Minibinder variants against a DnaD domain protein

The target is a DnaD domain protein from Alicyclobacillus, and the binder is a minibinder of 79 residues.

Target sequence: MSTAQPAETSKRNFMMSTEIFEQPNIDIYAQMIFIVMRSYAGEATVPTLDELAKYGRMTDKQAVKALQDLVNHRILTHKLFRQIIGDFADDRLSWAAKGILAFCKDHRMAGLRDIINMASQSGDNEHTIRKALRELRDLGYLEDYPELKKTTN

Starting binder sequence: MRRRRRRVPTLKVELAFFLSDELESIGSIEITFTDPDGDDVTLSLTIPPDGADNDDTQRELYSFFRRLWRAVRRARRRR

In silico complex, binder last:
């Protein structure tokens, strides 16, 4: 029996070059992410990571790797990458700062103690965490995390 | 010599997405191009709703893109 449930569909039409498919080191995940992103070219908004992963039929982890591959091949700008994943690949940020951002996405009201607690599990000391927080403050990343911004003041 | 290293055809792409409560994913891909010699090539893939997360879907996507890549290279070389 057909399972053609009345699922709504949305059609997108666009033009693209074939170059993404001719690159020897770009895998299927990166190709799919690129195609889905191209389908948004007429939109005012940038697709979210979750949308890219869902529409590209992959996990969030696969989508992040695919986006990173596109940046590494200079197919995707660093700026657009940051807009999609929240700046985890920002080369100005230390690894510790990126880890803090990742933690804050899951714990939006986290304070300094929460972050130090998490960091001790990964071997990072308090000095490293405070330095990373200053990086985030100086680069404007703490504007979305008011509890944490108060601790860097 | 400045040959245009690749008279790569521009692809016309149509994507259809499923937008149901149970499924938000790509449902089909259709890619059409006309090479400079006038040959039309159309490749399509339809992915059923129940195939969104399985390994068979990934293999079908891989096969589709490999066929596309080969078709584009053949159209470019046309000799």
């Amino acid at each position: 029996m057909s399972t053609a449930q009345p699922a709504e569909t949305s059609k997108r039409n666009f033009m693209m070059s074939t170059e993404i498919f001719e690159q020897p080191n770009i895998d299927i995940y990166a190709q799919m992410i690129f195609i889905v992103m191209r389908s948004y070219a007429g939109e005012a908004t940038v697709p979210t990571l979750d949308e890219l992963a869902k529409y590209g039929r992959m996990t969030d982890k696969q989508a992040v790797k695919a986006l990173q591959d596109l940046v590494n091949h200079r197919i995707l700008t660093h700026k657009l990458f940051r807009q999609i994943i929240g700046d985890f690949a920002d080369d100005r940020l230390s690894w510790a700062a990126k880890g803090i951002l990742a933690f804050c996405k899951d714990h939006r009201m986290a304070g300094l103690r929460d972050i130090i607690n998490m960091a001790s599990q990964s071997g990072d000391n308090e000095h490293t965490i405070r330095k990373a927080l200053r990086e985030l403050r100086d680069l404007g990343y703490l504007e979305d995390y008011p509890e944490l911004k108060k601790t860097t003041n | 010599m400045r040959r245009r290293r690749r008279r790569v055809p521009t692809l016309k792409v149509e994507l259809a997405f499923f937008l149901s409560d149970e499924l938000e994913s790509i449902g089909s891909i259709e890619i059409t191009f006309t090479d400079p010699d006038g040959d039309d090539v159309t490749l399509s893939l339809t992915i059923p709703p129940d195939g969104a997360d399985n390994d068979d879907t990934q293999r079908e996507l891989y096969s589709f893109f490999r066929r596309l890549w080969r078709a584009v290279r053949r159209a470019r070389r046309r000799r």

Everything that follows, structures and binding outcomes alike, was computed from predicted complexes; nothing was measured.

1. The first variant combined V13M + F17Q + Y62M + L68G, and predicted affinity fell sharply. In the starting design, the binder's V13 and F17 sat on strand 1, where their backbones paired with the target's F14 and S10. V13 also packed against the target's F14 and M16, and F17 against its R12 and Y55. On helix 1, L68 covered the target's F21, while Y62 only grazed I28. The variant had no trustworthy predicted pose, so its new contacts can't be read. Polar glutamine and bare glycine probably cost greasy surface, but the four changes can't be separated. The starting design remained the working design.

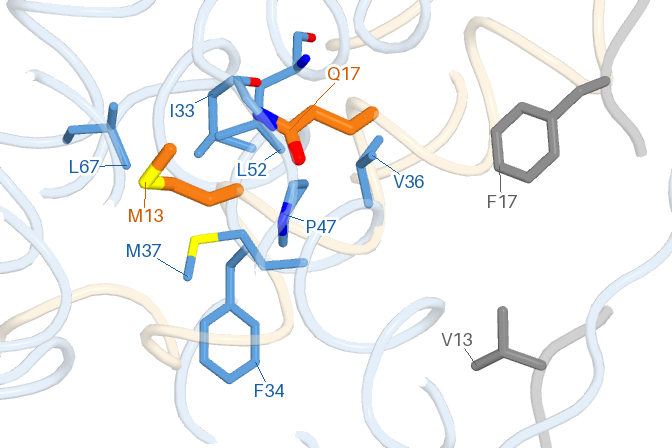
Close-up of V13M and F17Q laid onto the earlier design's pose, with the old side chains gray, the new ones orange and target residues, including F34 and V36, blue. The close-ups each come from a single predicted structure, whose polar contacts are dashed; the text counts only contacts that most of the models share.

2. Next came V8A + P48T + V72Y + R76K, and again predicted affinity dropped steeply. V8, in the loop before strand 1, and V72, on helix 1, had both packed on the target's T18. R76, near the end of that helix, had formed a salt bridge with the target's E22, and P48 had only brushed R57. Once more the prediction settled on no reliable pose. Lysine keeps arginine's positive charge, so charge alone is unlikely to explain the fall. No single change can be blamed, and none was carried forward.

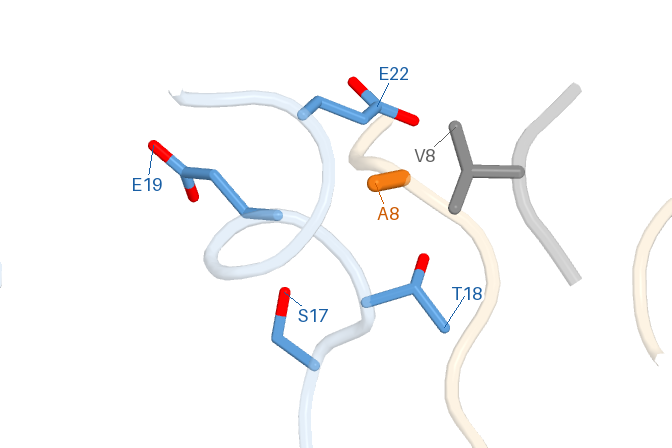
Close-up of V8A, with the target's S17, T18, E19 and E22.

3. The third variant was a single change, L11F, and predicted affinity decreased. L11 sat on strand 1, its backbone paired with the target's M16 and its side chain against M16, S17, T18 and F21. No dependable pose came back for phenylalanine. The likeliest reason is size: a bulky ring may not fit where leucine did. The working design kept L11.

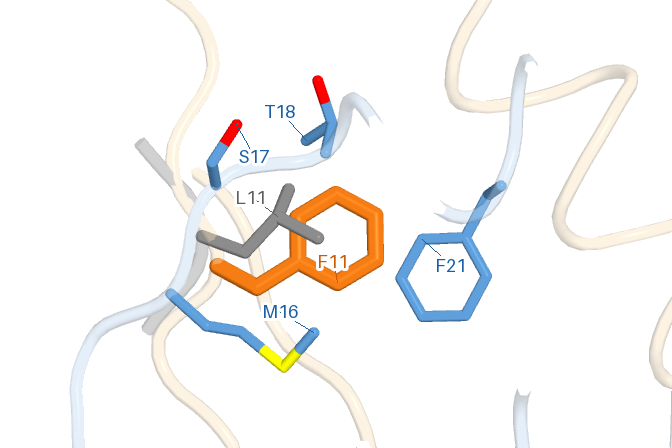
Close-up of L11F, with the target's M16, S17, T18 and F21.

4. I26M was also tested alone, and here too predicted affinity went down. I26, on strand 2, had packed against the target's M32 and R57, while its backbone bonded to Y55 and R57. The methionine variant had no confident placement. Methionine lacks isoleucine's branch next to the backbone, a feature that suits strands, and that may have counted against it. I26 stayed.

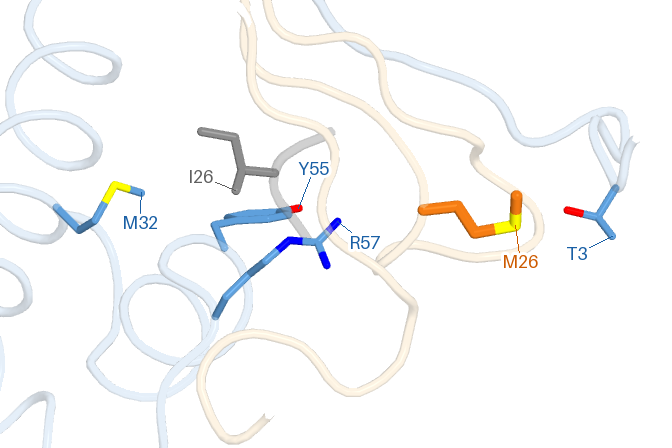
Close-up of I26M laid onto the earlier design's pose, with the target's M32, Y55 and R57.

5. With E22R + W69R + V72L, predicted affinity rose. Position 22, in a loop, had no steady target contact before or after. On helix 1, W69 had packed on the target's F21 and hydrogen-bonded to its backbone; R69 kept the hydrogen bond but lost the packing. L72 held on to the target's T18, as V72 had. Leucine's similar greasy character may explain that last point, but the contacts don't account for the gain as a whole. All three changes were carried into the working design.

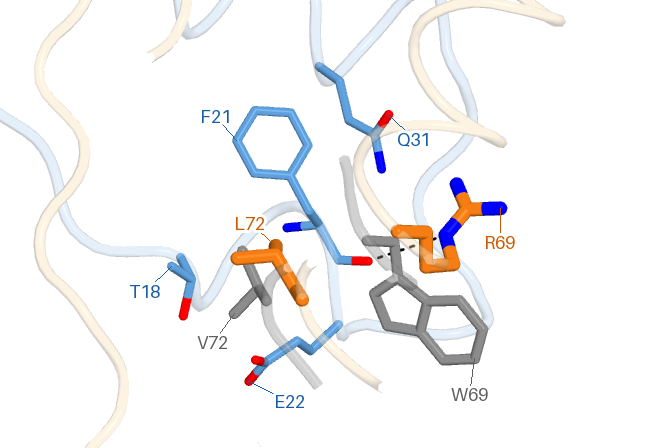
Close-up of W69R and V72L, with the target's T18, F21, E22 and Q31.

6. F17M + P49I + Q58D followed, and predicted affinity fell. M17 still packed on the target's R12 and Y55, but the backbone pairing with S10 was gone. I49, in a loop, gained packing on the target's K54 and R57. At the start of helix 1, D58 kept a hydrogen bond to the target's Y29 but lost the packing there and the side-chain bond to R57's backbone. Aspartate is shorter than glutamine, so reach may be part of the story. The trio was dropped without showing which change did the harm.

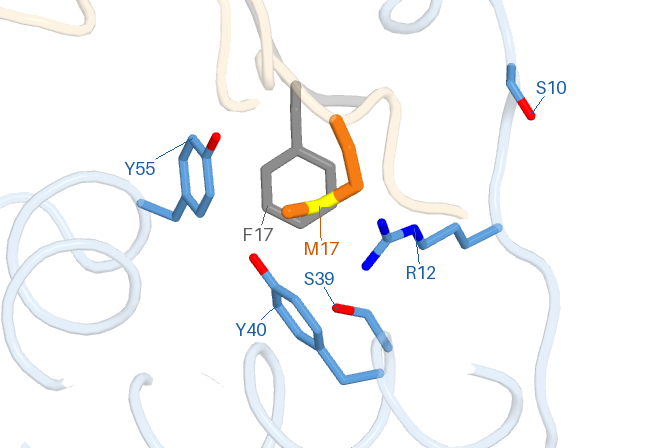
Close-up of F17M, with the target's S10, R12, S39, Y40 and Y55.

7. L19E, on its own, left predicted affinity about level. L19 lay at the end of strand 1, its backbone paired with the target's E8 and its side chain against E8 and T9. Glutamate lost that pairing and merely skimmed A7 and E8. With an acidic residue placed near the target's own acidic E8, a penalty might have been expected, and the contacts don't show why none appeared. The working design kept L19.

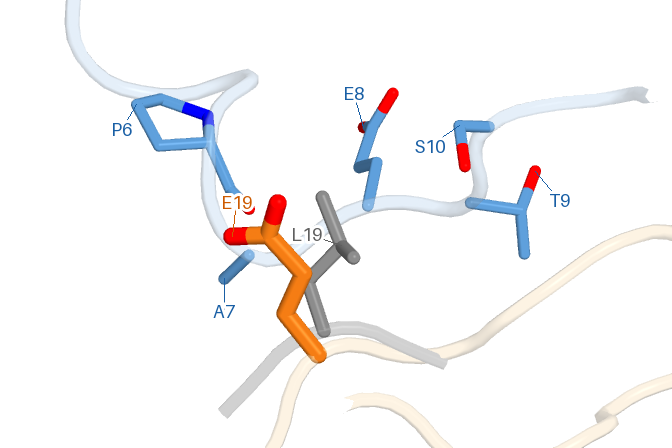
Close-up of L19E, with the target's P6, A7, E8, T9 and S10.

8. The next variant, R5L + K12Q + L19H + T57V, brought an increase in predicted affinity. R5 had no steady contact, and neither did L5. On strand 1, Q12 only skimmed the target's M15, where K12 had packed. H19 kept the backbone pairing with E8, packed on Y55 and hydrogen-bonded to S10, perhaps because histidine can be both polar and aromatic. On helix 1, V57 still covered the target's R57, and the binder's A52 and N54 now bonded to that arginine too. I26 lost its backbone bonds to Y55 and R57. The four changes moved forward together, with the credit unassigned.

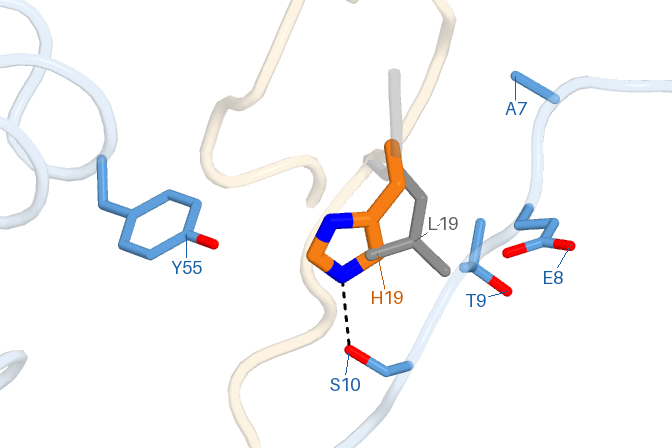
Close-up of L19H, with the target's A7, E8, T9, S10 and Y55.

9. L15I + E24G + S25G + I26L was next, and predicted affinity decreased. On strand 1, I15 kept its backbone pairing with the target's R12 but gave up packing on F14 and I35. On strand 2, G24 lost E24's hydrogen bond to Y55, and G25 lost S25's bond to R57. L26 did gain packing on K54 and Y55. Glycine has no side chain with which to replace such bonds, which may be part of the cost. All four changes were left out.

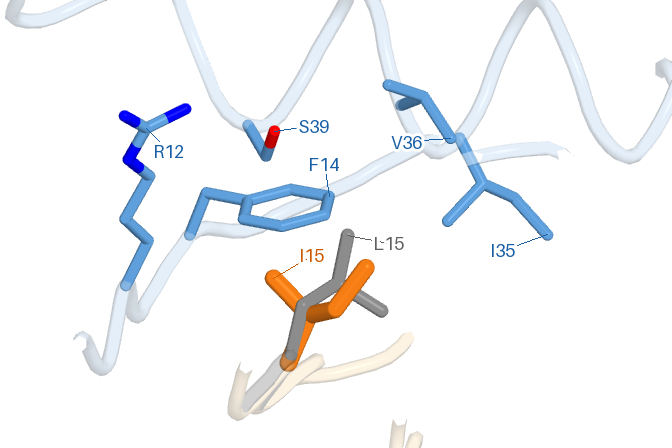
Close-up of L15I, with the target's R12, F14, I35, V36 and S39.

10. L11V + E24Y + R76A gave essentially no change in predicted affinity. V11 kept the backbone pairing with the target's M16 but packed only on T18, no longer on M16 or F21. Y24 packed on K54 and Y55, though E24's hydrogen bond to Y55 was gone. A76 lost the salt bridge with the target's E22, while the binder's R7 formed a new one there. That swap of one positive partner for another may have softened the loss. The working design stood.

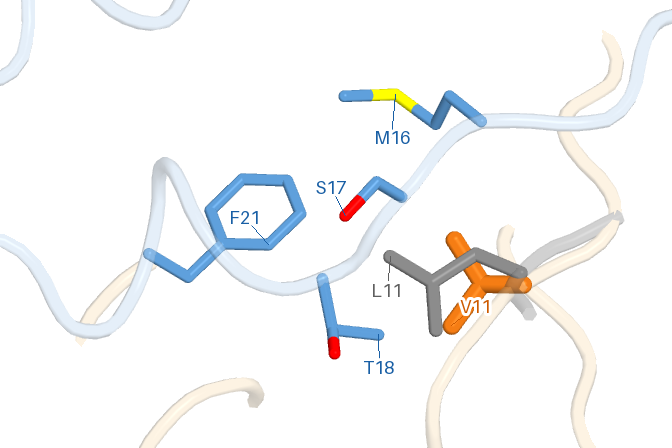
Close-up of L11V, with the target's M16, S17, T18 and F21.

11. V57Q was a lone change, and predicted affinity fell. Q57 still packed on the target's R57 and even added a hydrogen bond to it. Yet the bonds from the binder's A52 and N54 to the same arginine disappeared. A plausible reading is that a polar side chain at 57 competed with those neighbors for R57. V57 was kept.

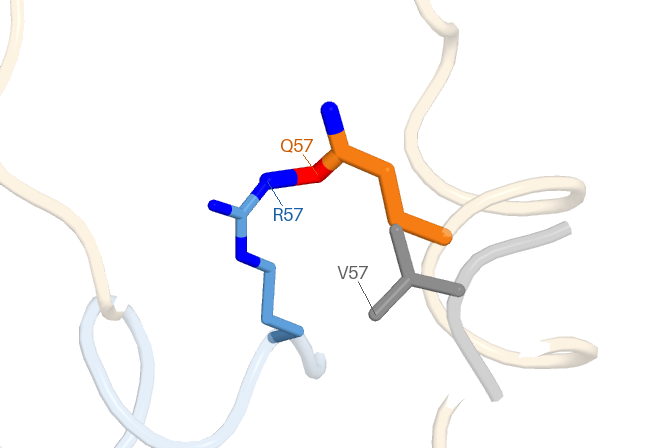
Close-up of V57Q, with the target's R57.

12. V8L, again alone, left predicted affinity roughly where it was. V8 had only touched the target's T18 lightly, and L8 did little more, grazing T18 and E22. R76 lost its hydrogen bond to T18, while I26 regained backbone pairing with Y55. Extra greasy bulk probably matters little where contact is this thin. V8 remained.

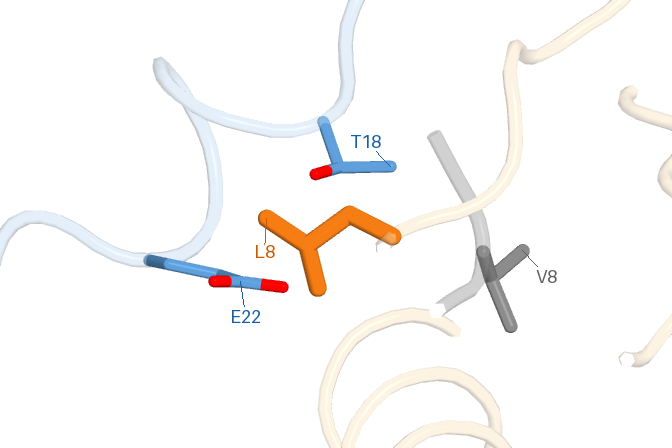
Close-up of V8L, with the target's T18 and E22.

13. With E14S + S20V + V57E, predicted affinity went down. On strand 1, S14 exchanged packing on the target's N13 for a hydrogen bond to it, and V20 gained packing on P6. E57 formed a salt bridge with the target's R57, as opposite charges should. Even so, the bonds from A52 and N54 to R57 vanished, as they had with glutamine at 57. That loss may have outweighed the new salt bridge, but the bundle doesn't prove it. Nothing was carried forward.

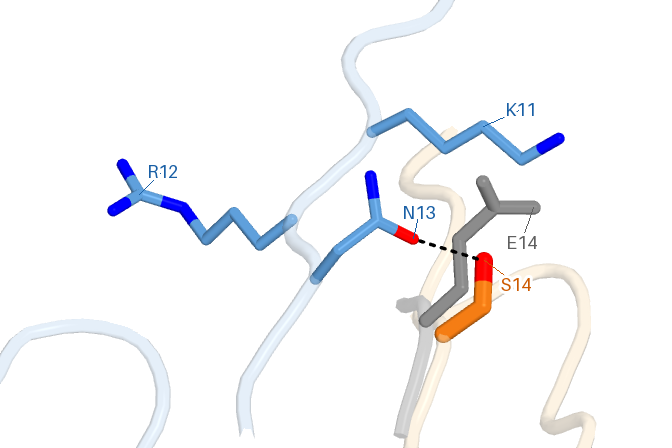
Close-up of E14S, with the target's K11, R12 and N13.

14. E14T isolated position 14, and predicted affinity barely moved. Like serine, threonine hydrogen-bonded to the target's N13 in place of glutamate's packing. One modest polar contact probably stood in for another. The working design kept E14.

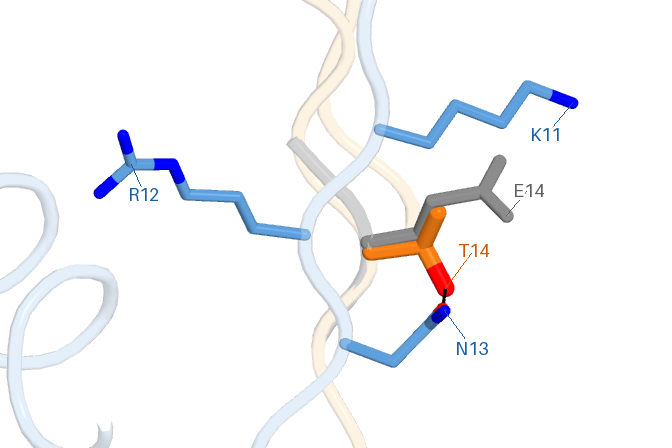
Close-up of E14T, with the target's K11, R12 and N13.

15. R69K, on helix 1, also left predicted affinity about the same. Both side chains packed on the target's F21. They share a positive charge and a long greasy stem, which likely makes them interchangeable here. R69 stayed.

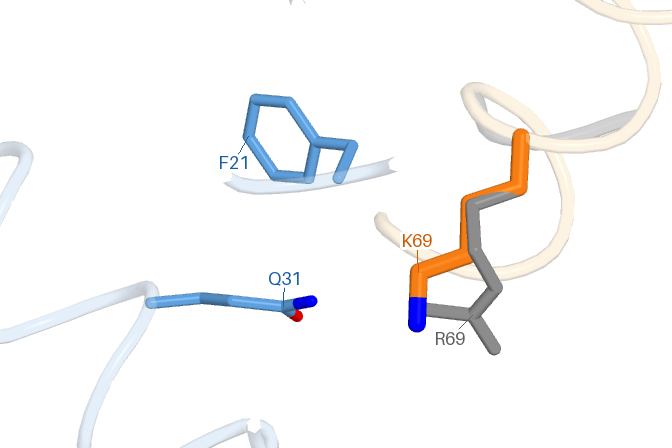
Close-up of R69K, with the target's F21 and Q31.

16. F17L was a single change on strand 1, and predicted affinity rose. L17 kept the backbone pairing with the target's S10 and the packing on R12 and Y55. Nearby, the binder's E24 gained a salt bridge with K54, despite lying close to the like-charged D50, while H19 lost its bond to S10. Leucine may simply offer enough greasy surface in less space than phenylalanine. F17L joined the working design.

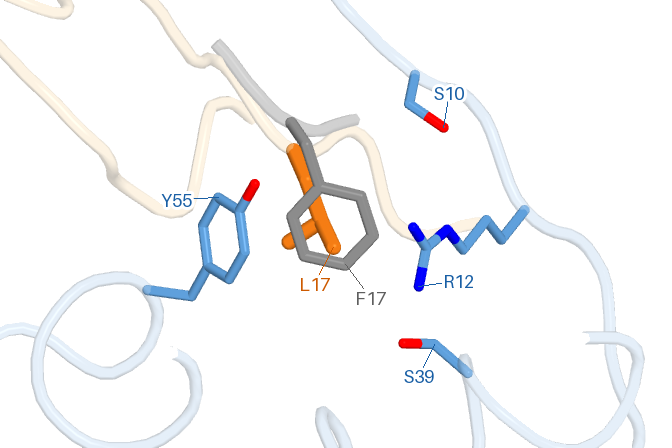
Close-up of F17L, with the target's S10, R12, S39 and Y55.

That last variant was the overall best, with predicted affinity far above the starting design's.

Final binder sequence: MRRRLRRVPTLQVELALFHSDRLESIGSIEITFTDPDGDDVTLSLTIPPDGADNDDVQRELYSFFRRLRRALRRARRRR

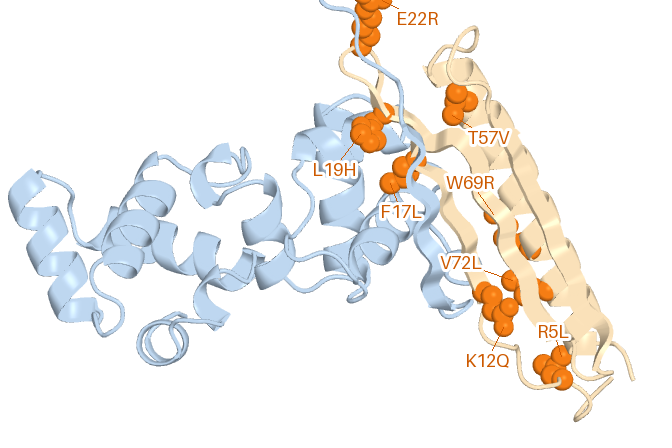
The whole final complex, with the target pale blue, the binder pale orange, and the side chains that differ from the start as orange spheres.

So what does this target want from a binder? The predictions favor a first strand that pairs, backbone to backbone, with target residues 8 to 16 and presents greasy side chains. At 11, leucine or valine served, but phenylalanine did not. At 17, leucine did better than phenylalanine. V13 and L15 are best kept, though their replacements were seen only in bundles.

On strand 2, isoleucine at 26 looks valuable: methionine alone lowered predicted affinity, and leucine did no better within a bundle. Near the target's R57, the predictions favor valine at 57, leaving A52 and N54 to bond with that arginine. Glutamine there was unfavorable, and glutamate came with a fall.

Helix 1 should bring greasy residues such as L61, F65 and L68 to the target's F21, I28, M32 and I35, with a positive side chain at 69. R76 can pair with the target's E22, but alanine was tolerated in one bundle. Positions 8, 14 and 19 look forgiving. The things to avoid are excess bulk at 11 and polar side chains at 57, and, more tentatively, glycine where strand 2 or the helix meets the target.